# Fitting a nanobody to a helix-turn-helix regulator

This site on a bacterial helix-turn-helix transcriptional regulator poses a mixed chemical problem. A helix presents hydrophobic side chains beside an arginine, while a nearby strand offers backbone hydrogen-bonding groups. A binder must accommodate grease, charge and backbone geometry together.

Target sequence: MTDTVRDIFLAFVRVHILYHAAHERIFGAGMAEELGRHGYTLSPGTLYPLLHRLELEGLLVSESEVVGGKVRKYYVATDRGREVLAEIRPKLSELVGEALPHEPNAAARTKSSRTTRR

Starting nanobody: QVQLQESGGGLVQAGGSLRLSCAASGRTDDVAVMGWFRQAPGKEREFVTAIIWGSGRTNYADSVKGRFTISRDNAKNTAYLQMNSLKPEDTAVYYCAGSDIAIGWSVSSFRYWGQGTQVTVSS

A model of the two together, with the target as the first chain:
Amino acid sequence: MTDTVRDIFLAFVRVHILYHAAHERIFGAGMAEELGRHGYTLSPGTLYPLLHRLELEGLLVSESEVVGGKVRKYYVATDRGREVLAEIRPKLSELVGEALPHEPNAAARTKSSRTTRR
Amino acid sequence: QVQLQESGGGLVQAGGSLRLSCAASGRTDDVAVMGWFRQAPGKEREFVTAIIWGSGRTNYADSVKGRFTISRDNAKNTAYLQMNSLKPEDTAVYYCAGSDIAIGWSVSSFRYWGQGTQVTVSS
Repeated sequence: MTDTVRDIFLAFVRVHILYHAAHERIFGAGMAEELGRHGYTLSPGTLYPLLHRLELEGLLVSESEVVGGKVRKYYVATDRGREVLAEIRPKLSELVGEALPHEPNAAARTKSSRTTRR
Repeated sequence: QVQLQESGGGLVQAGGSLRLSCAASGRTDDVAVMGWFRQAPGKEREFVTAIIWGSGRTNYADSVKGRFTISRDNAKNTAYLQMNSLKPEDTAVYYCAGSDIAIGWSVSSFRYWGQGTQVTVSS
């Protein structure tokens, strides 16, 4: 796996993280499990720095909570994180239309890509 | 940042067994998956088996199912490949492989590679 191929898949991983953090609050271990359901298993040395960087960039916020006597860190998307996710959606729709064979809805994607502003 | 070192290759008669080892060193927190590929002369490198490091979930190529078993020792950062009922068509250079992301089972899905160990199965 080249650095470029890795970066492409980690971009998809970041979009999954934003999506789940925008729809629920989620702990680090819960995020790892959720990514695994989407076919991404990340090492701890890759996942946790990814989460930390998203927080430093203002896309996630974390808070600590005591659960069963243990301190646990959970993540939620910020308003900026939700804005970024909304900006990504039309680009994903356009990409799906070009990257996947036999896409049935090319006209809708073309129109959508022309009008995406947010 | 992750180095892989294979050992255990050699010459064995058909029907015999071998056990390969692959030790990971360096930044072993960057290991999500380890596995084995093989390359016979004049052929492309092909997937044999892999193990997801955290869960222990395994995947096997159809050609080796029931004969080969992958396992791990997390404390030693080492994967093992037990090869039983060996056949002449198992003759290849065996490469240990790993990655910090498990996304698939192709050569392009793995980042870390050992130098390979020869396995020769004589009839």

All structures here, and every gain, loss or tie, are estimates from computation rather than measurements. Residues are numbered sequentially along each chain, not by an antibody scheme, and replacements are always in the binder.

## CDR3 and the target's N-terminal helix

What does p.Ser99Pro/p.Phe110Leu do to the starting design? Ser99 grazes target Met1, with which Phe110 shares a backbone hydrogen bond.

Result: The mutant ranks far worse and cannot be docked reliably. Proline may restrict CDR3, or the loop may need the phenyl ring for support.

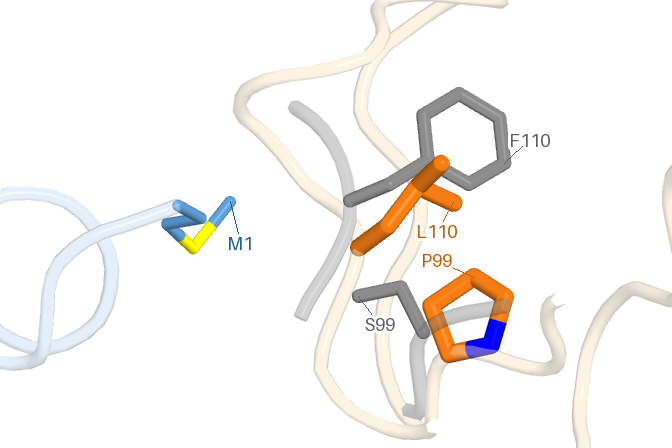
Replacements p.Ser99Pro/p.Phe110Leu near target Met1, with old side chains gray, new ones orange and target residues blue. Only one of the repeated predictions is pictured each time, with dashes for its possible hydrogen bonds; the text follows the consensus of the predictions, so the two can differ.

How does p.Ile101Phe/p.Arg111Glu fare? Ile101 rests against target Leu42. Arg111 contacts target Met1 and Arg6 and forms a salt bridge with Asp3, but shares Arg6's positive charge.

Result: Predicted affinity rises, making this the best design so far. Phe101 reaches target Met1, Arg6, Phe9, Leu10, Val13, Tyr40 and Leu42, while Glu111 only brushes Arg6. Binder Asp100 gains a backbone hydrogen bond to target Thr46, and Phe110 loses its bond to Met1. Fuller hydrophobic packing and relief of charge repulsion could both contribute.

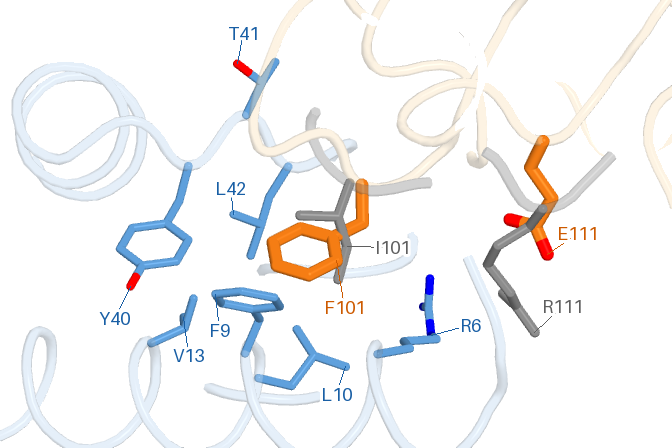
Replacements p.Ile101Phe/p.Arg111Glu with target Arg6, Phe9, Leu10, Val13, Tyr40 and Leu42.

What follows from p.Ile52Gly/p.Asp100Glu? Ile52, in CDR2, lies against target Thr41. Asp100 forms a salt bridge with target Arg6 and hydrogen bonds with Ser43 and Thr46.

Result: It ranks far below the best design so far, with no dependable model of the complex. Glutamate keeps the charge but may overshoot its partners, and glycine removes the side chain that meets Thr41.

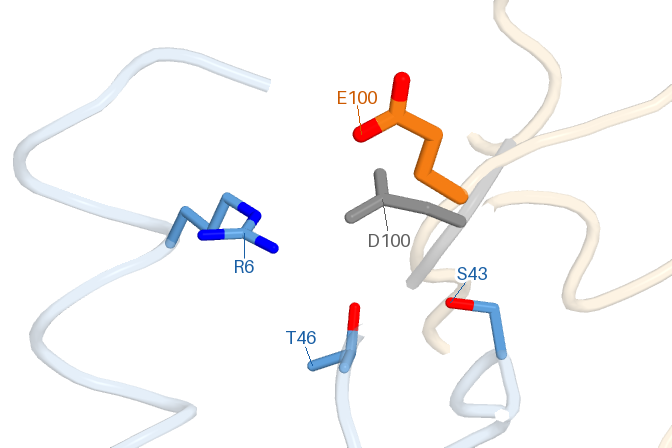
Replacement p.Asp100Glu with target Arg6, Ser43 and Thr46.

What about p.Asp100Arg/p.Ile103Arg? Asp100 pairs with target Arg6, and Ile103 nestles against target Met1, Phe9 and Tyr40.

Result: The ranking drops steeply and the binding mode is uncertain. One arginine would face a like charge and the other a hydrophobic surface, so either could be responsible.

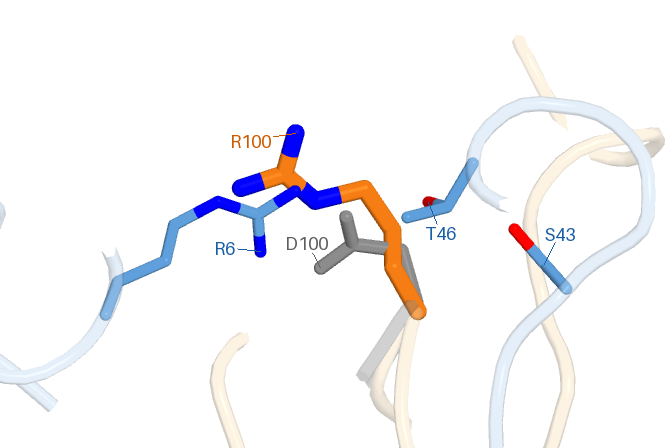
Replacement p.Asp100Arg, overlaid on the earlier design's pose, with target Arg6, Ser43 and Thr46.

What is the effect of p.Trp105Phe/p.Glu111Asp? Trp105 has no lasting target contact, and Glu111 skims target Arg6.

Result: Computed binding is about unchanged, and neither replacement is kept. Phe105 also stays clear of the target, while Asp111 hydrogen-bonds to the backbone of target Met1. Preserving aromatic and acidic character appears sufficient here.

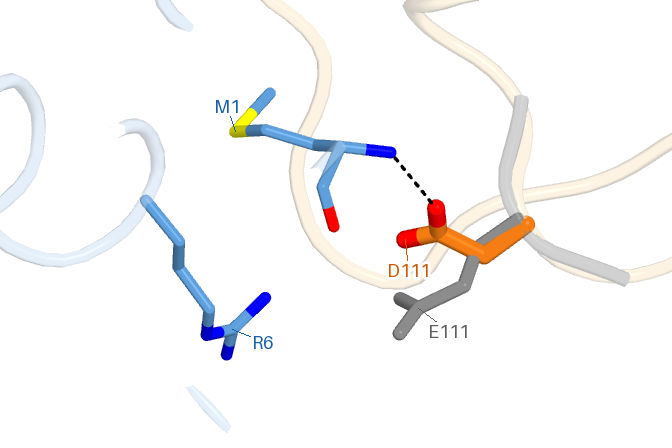
Replacement p.Glu111Asp with target Met1 and Arg6.

## The target's strand and its surroundings

How does p.Asp29Ala/p.Ala102Glu compare? Asp29, in CDR1, makes backbone hydrogen bonds with target Ser43 and Gly45. Ala102 pairs backbone to backbone with target Thr41.

Result: This mutant ranks far worse and lacks a trustworthy pose. Alanine could retain backbone bonds, but a polar side chain may help shape CDR1; alternatively, glutamate may fit poorly beside the strand.

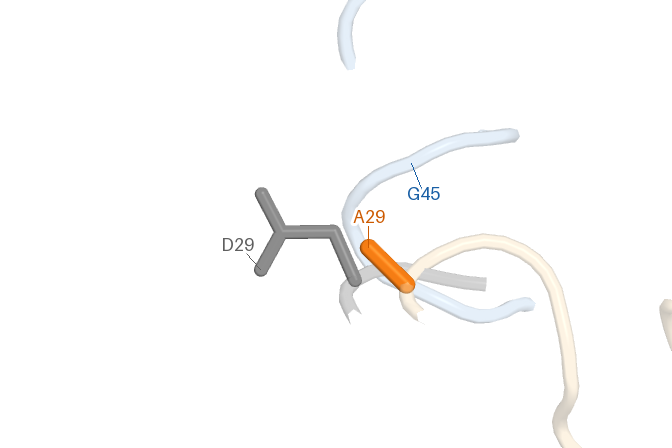
Replacement p.Asp29Ala with target Gly45.

What happens with p.Ile52Leu/p.Phe101Leu? Ile52 touches target Thr41, and Phe101 spans the hydrophobic patch between the target's helix and strand.

Result: Predicted affinity falls sharply. Leu52 hardly reaches Thr41, and Leu101 keeps only target Leu10 and Leu42. Binder Asp100 loses backbone hydrogen bonds to Ser43 and Thr46, although Phe110 regains its bond to Met1. Leucine seems too small to do the ring's job.

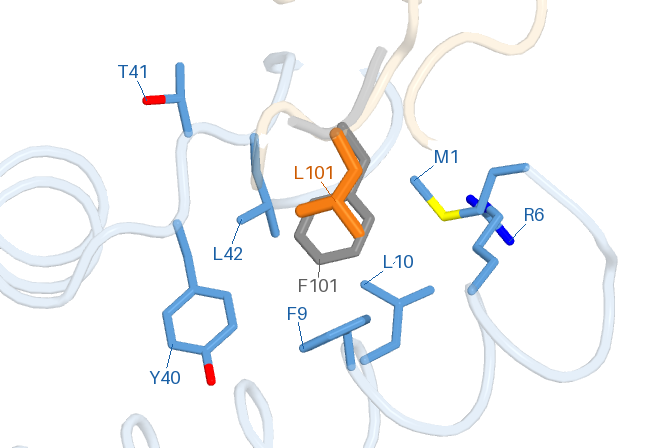
Replacement p.Phe101Leu with target Met1, Arg6, Phe9, Leu10, Tyr40 and Leu42.

And p.Asp30Glu/p.Phe101Leu? Asp30 lightly touches target Ser43 and Gly45, while Phe101 covers the hydrophobic patch.

Result: The mutant is predicted to bind more weakly. Glu30 settles against Gly45, but Leu101 reaches only target Met1, Leu10 and Leu42. Binder Asp100 again loses backbone bonds, and Ile52 leaves Thr41. The losses shared by both Leu101 mutants suggest that the ring also helps seat its neighbour.

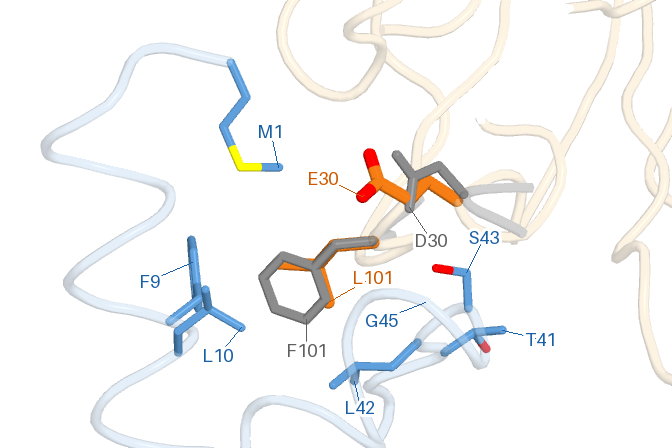
Replacements p.Asp30Glu/p.Phe101Leu with target Met1, Phe9, Leu10, Leu42, Ser43 and Gly45.

Where does p.Ile52Tyr/p.Phe101Ser rank? The old side chains meet target Thr41 and the patch around Phe9 and Leu42, respectively.

Result: It ranks much worse, and no convincing complex emerges. Small, polar serine would leave the patch uncovered, and tyrosine may crowd Thr41.

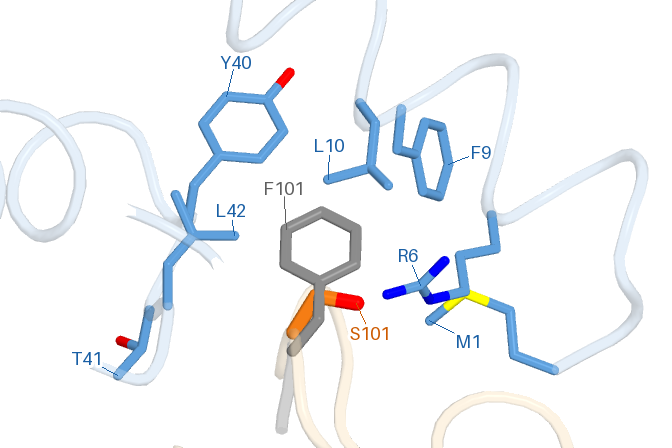
Replacement p.Phe101Ser with target Phe9, Leu10, Tyr40, Thr41 and Leu42.

What comes of p.Asp30Glu/p.Ile103Glu? Asp30 skirts target Ser43 and Gly45, and Ile103 contacts target Met1, Phe9 and Tyr40.

Result: Computed binding goes down a long way. Glu30 behaves much like aspartate, whereas Glu103 loses Met1 and remains against Phe9 and Tyr40. Binder Phe101 loses Arg6, and Asp100 a backbone bond to Thr46. The likeliest cost is shielding a carboxylate from water against aromatic rings.

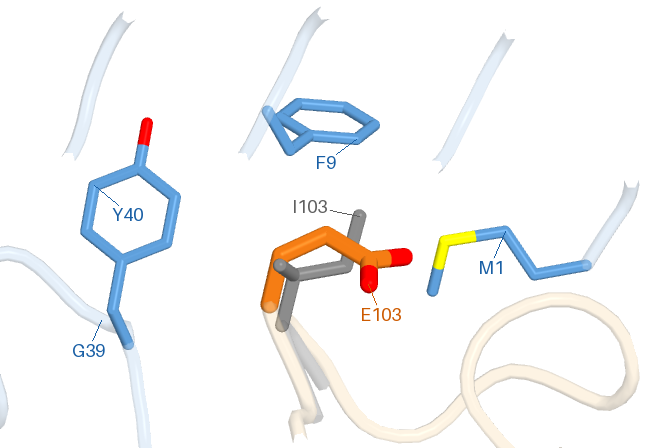
Replacement p.Ile103Glu with target Met1, Phe9, Gly39 and Tyr40.

## CDR1 and the interface rim

How does p.Asp29Asn/p.Ser55Asn perform? Asp29 has backbone hydrogen bonds with target Ser43 and Gly45, and Ser55 has no persistent target partner.

Result: It ranks better and becomes the best design so far. Asn29 preserves those bonds, Asn55 just reaches target Glu33, and binder Arg57 gains a salt bridge with Glu33. That bridge may help, as may a neutral side chain of aspartate's size at 29, but the effects cannot be separated.

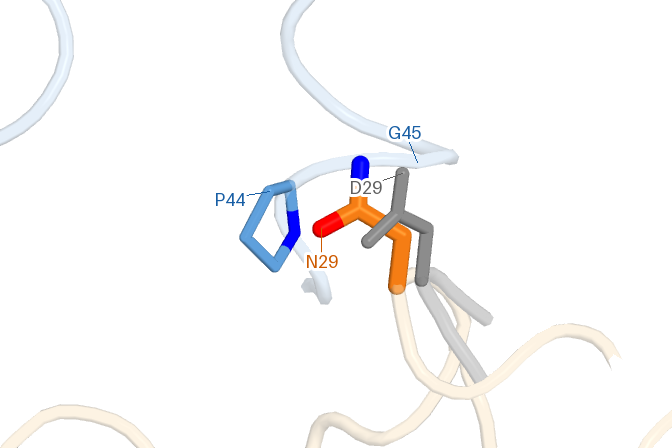
Replacement p.Asp29Asn with target Pro44 and Gly45.

What does p.Val31Ile/p.Ser99Gly change? Val31 grazes target Ser43 and Pro44, while Ser99 now makes no regular target contact.

Result: Computed binding goes up, and both replacements are carried forward. Neither residue's own contacts change, so they do not explain the gain. Binder Gly104 acquires a backbone hydrogen bond with target Gly39, while the Arg57 salt bridge and Ile103's contact with Tyr40 disappear. Glycine may let CDR3 settle differently along the strand.

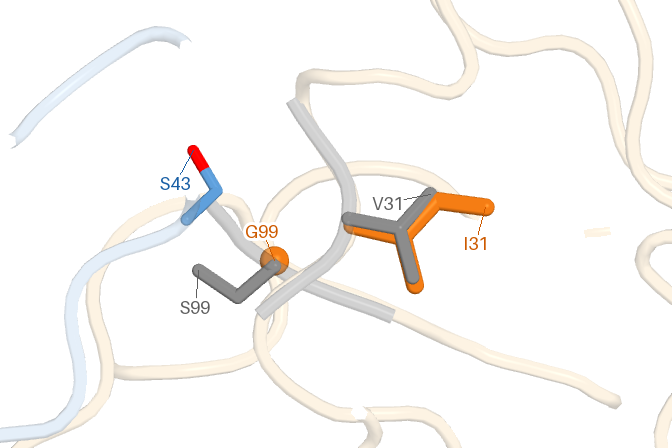
Replacements p.Val31Ile/p.Ser99Gly near target Ser43.

## Around target Arg6 and Ser43

What happens with p.Asp100Trp/p.Gly104Asn? Asp100 links target Arg6, Ser43 and Thr46, and Gly104 bonds to the backbone of target Gly39.

Result: The mutant ranks far worse, leaving its placement unresolved. Tryptophan puts a bulky ring in a polar site and cannot form the salt bridge. Asparagine may also disfavor the loop shape that glycine allows.

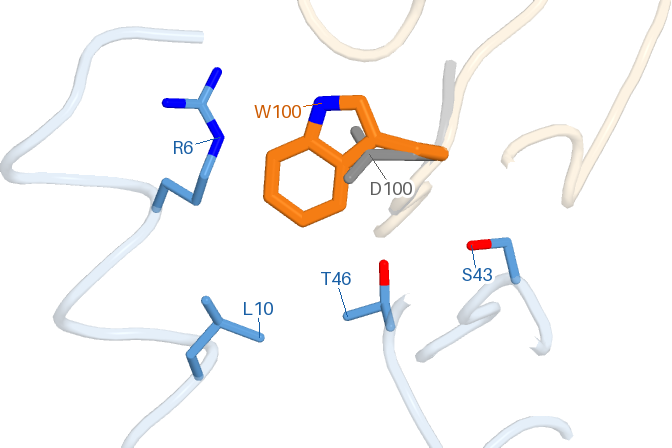
Replacement p.Asp100Trp with target Arg6, Leu10, Ser43 and Thr46.

How does p.Asp30Lys/p.Ala102Val compare? Asp30 sits loosely by target Ser43 and Gly45, and Ala102 shares a backbone bond with target Thr41.

Result: Predicted affinity holds about level, so the best design so far stays. Val102 keeps the backbone bond. Lys30 contacts Gly45 and hydrogen-bonds to target Thr46, but approaches the like-charged Arg6. Binder Arg57 regains its salt bridge, while Asp100 exchanges some hydrogen bonding and Phe101 loses Met1. Gains and losses plausibly cancel.

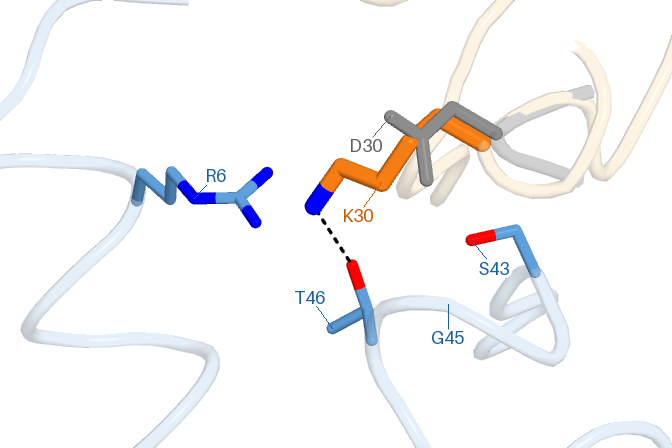
Replacement p.Asp30Lys with target Arg6, Ser43, Gly45 and Thr46.

What does p.Phe101Arg/p.Glu111Met do? Phe101 occupies the hydrophobic patch, and Glu111 now lies against target Met1 and hydrogen-bonds to its backbone.

Result: It ranks much worse, and no pose can be assigned with confidence. Arginine would push positive charge into a greasy site beside target Arg6, while methionine gives up the carboxylate near Met1.

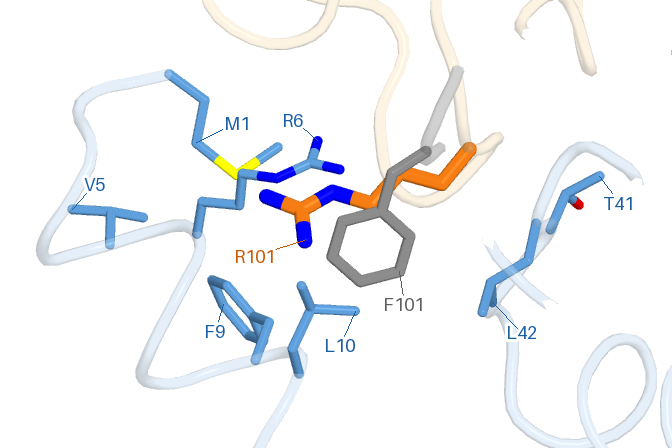
Replacement p.Phe101Arg, overlaid on the earlier design's pose, with target Met1, Arg6, Phe9, Leu10 and Leu42.

What follows from p.Asp100Gln/p.Ala102Ser? Asp100 engages target Arg6, Ser43 and Thr46, and Ala102 pairs with target Thr41.

Result: The mutant is predicted to bind far more weakly. Both positions keep their backbone hydrogen bonds, but Gln100 merely leans on Arg6, losing the salt bridge and the side-chain bond to Thr46. This points to the short carboxylate as important, though serine may share the blame.

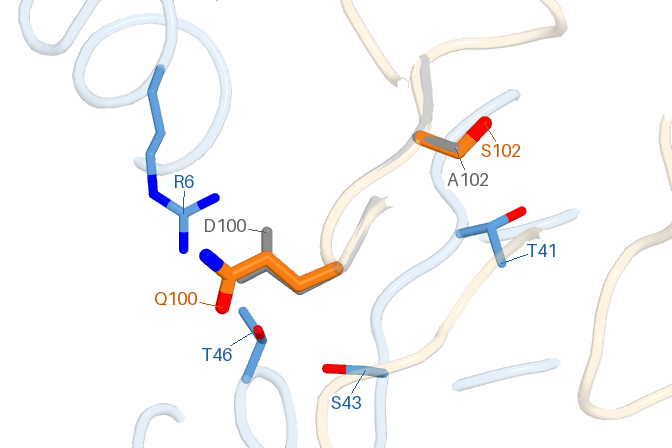
Replacements p.Asp100Gln/p.Ala102Ser with target Arg6, Thr41, Ser43 and Thr46.

How does p.Asn29Gly/p.Ile31Asn fare? Asn29 makes backbone hydrogen bonds with target Ser43 and Gly45, and Ile31 brushes target Ser43 and Pro44.

Result: Its ranking falls heavily, and the modelled complex is unreliable. Glycine may loosen CDR1, and asparagine may remove hydrophobic support from the loop.

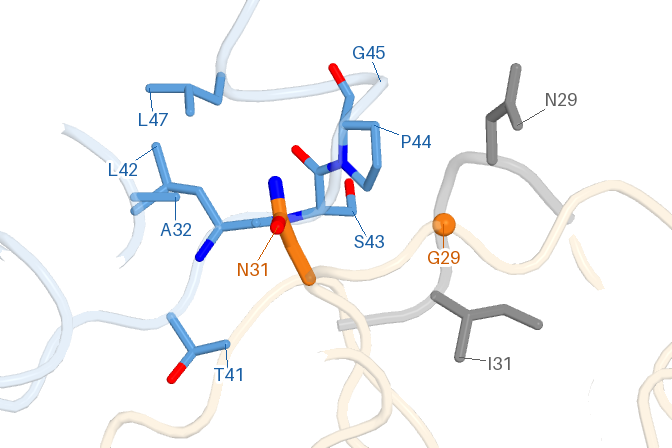
Replacements p.Asn29Gly/p.Ile31Asn, overlaid on the earlier design's pose, with target Leu42, Ser43, Pro44 and Gly45.

## What this target wants

The best design overall carries p.Asp29Asn/p.Val31Ile/p.Ser55Asn/p.Ser99Gly/p.Ile101Phe/p.Arg111Glu. It ranks far better than the start, and its interface is predicted with confidence.

Final sequence: QVQLQESGGGLVQAGGSLRLSCAASGRTNDIAVMGWFRQAPGKEREFVTAIIWGNGRTNYADSVKGRFTISRDNAKNTAYLQMNSLKPEDTAVYYCAGGDFAIGWSVSSFEYWGQGTQVTVSS

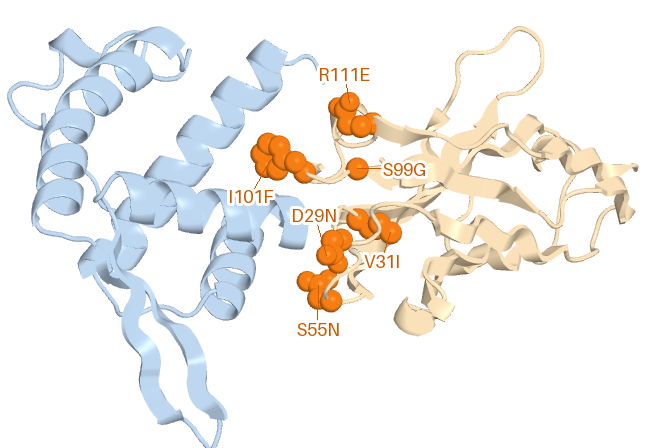
The whole final complex, with the target pale blue, the binder pale orange and side chains that differ from the start as orange spheres.

Because replacements come in pairs, preferences at single positions remain inferences. The predictions favor a CDR3 core with aspartate at 100 for target Arg6, Ser43 and Thr46, an aromatic ring at 101 for the patch around target Phe9, Leu10 and Leu42, and a hydrophobic side chain at 103 against target Met1 and Phe9.

Around that core, they favor backbone pairing along the target's strand, through alanine or valine at 102 and glycine at 104, with isoleucine at 52 against target Thr41. The top-ranked design also has asparagine at 29 beside target Ser43 and Gly45, isoleucine at 31, glycine at 99 and an acid at 111 near target Met1. Binder positions 30 and 105 appear more forgiving.

The predictions argue against lengthening, neutralizing or reversing the charge of Asp100, shrinking Phe101, placing charge at 101 or 103, proline at 99, and cutting residue 29 down to alanine or glycine.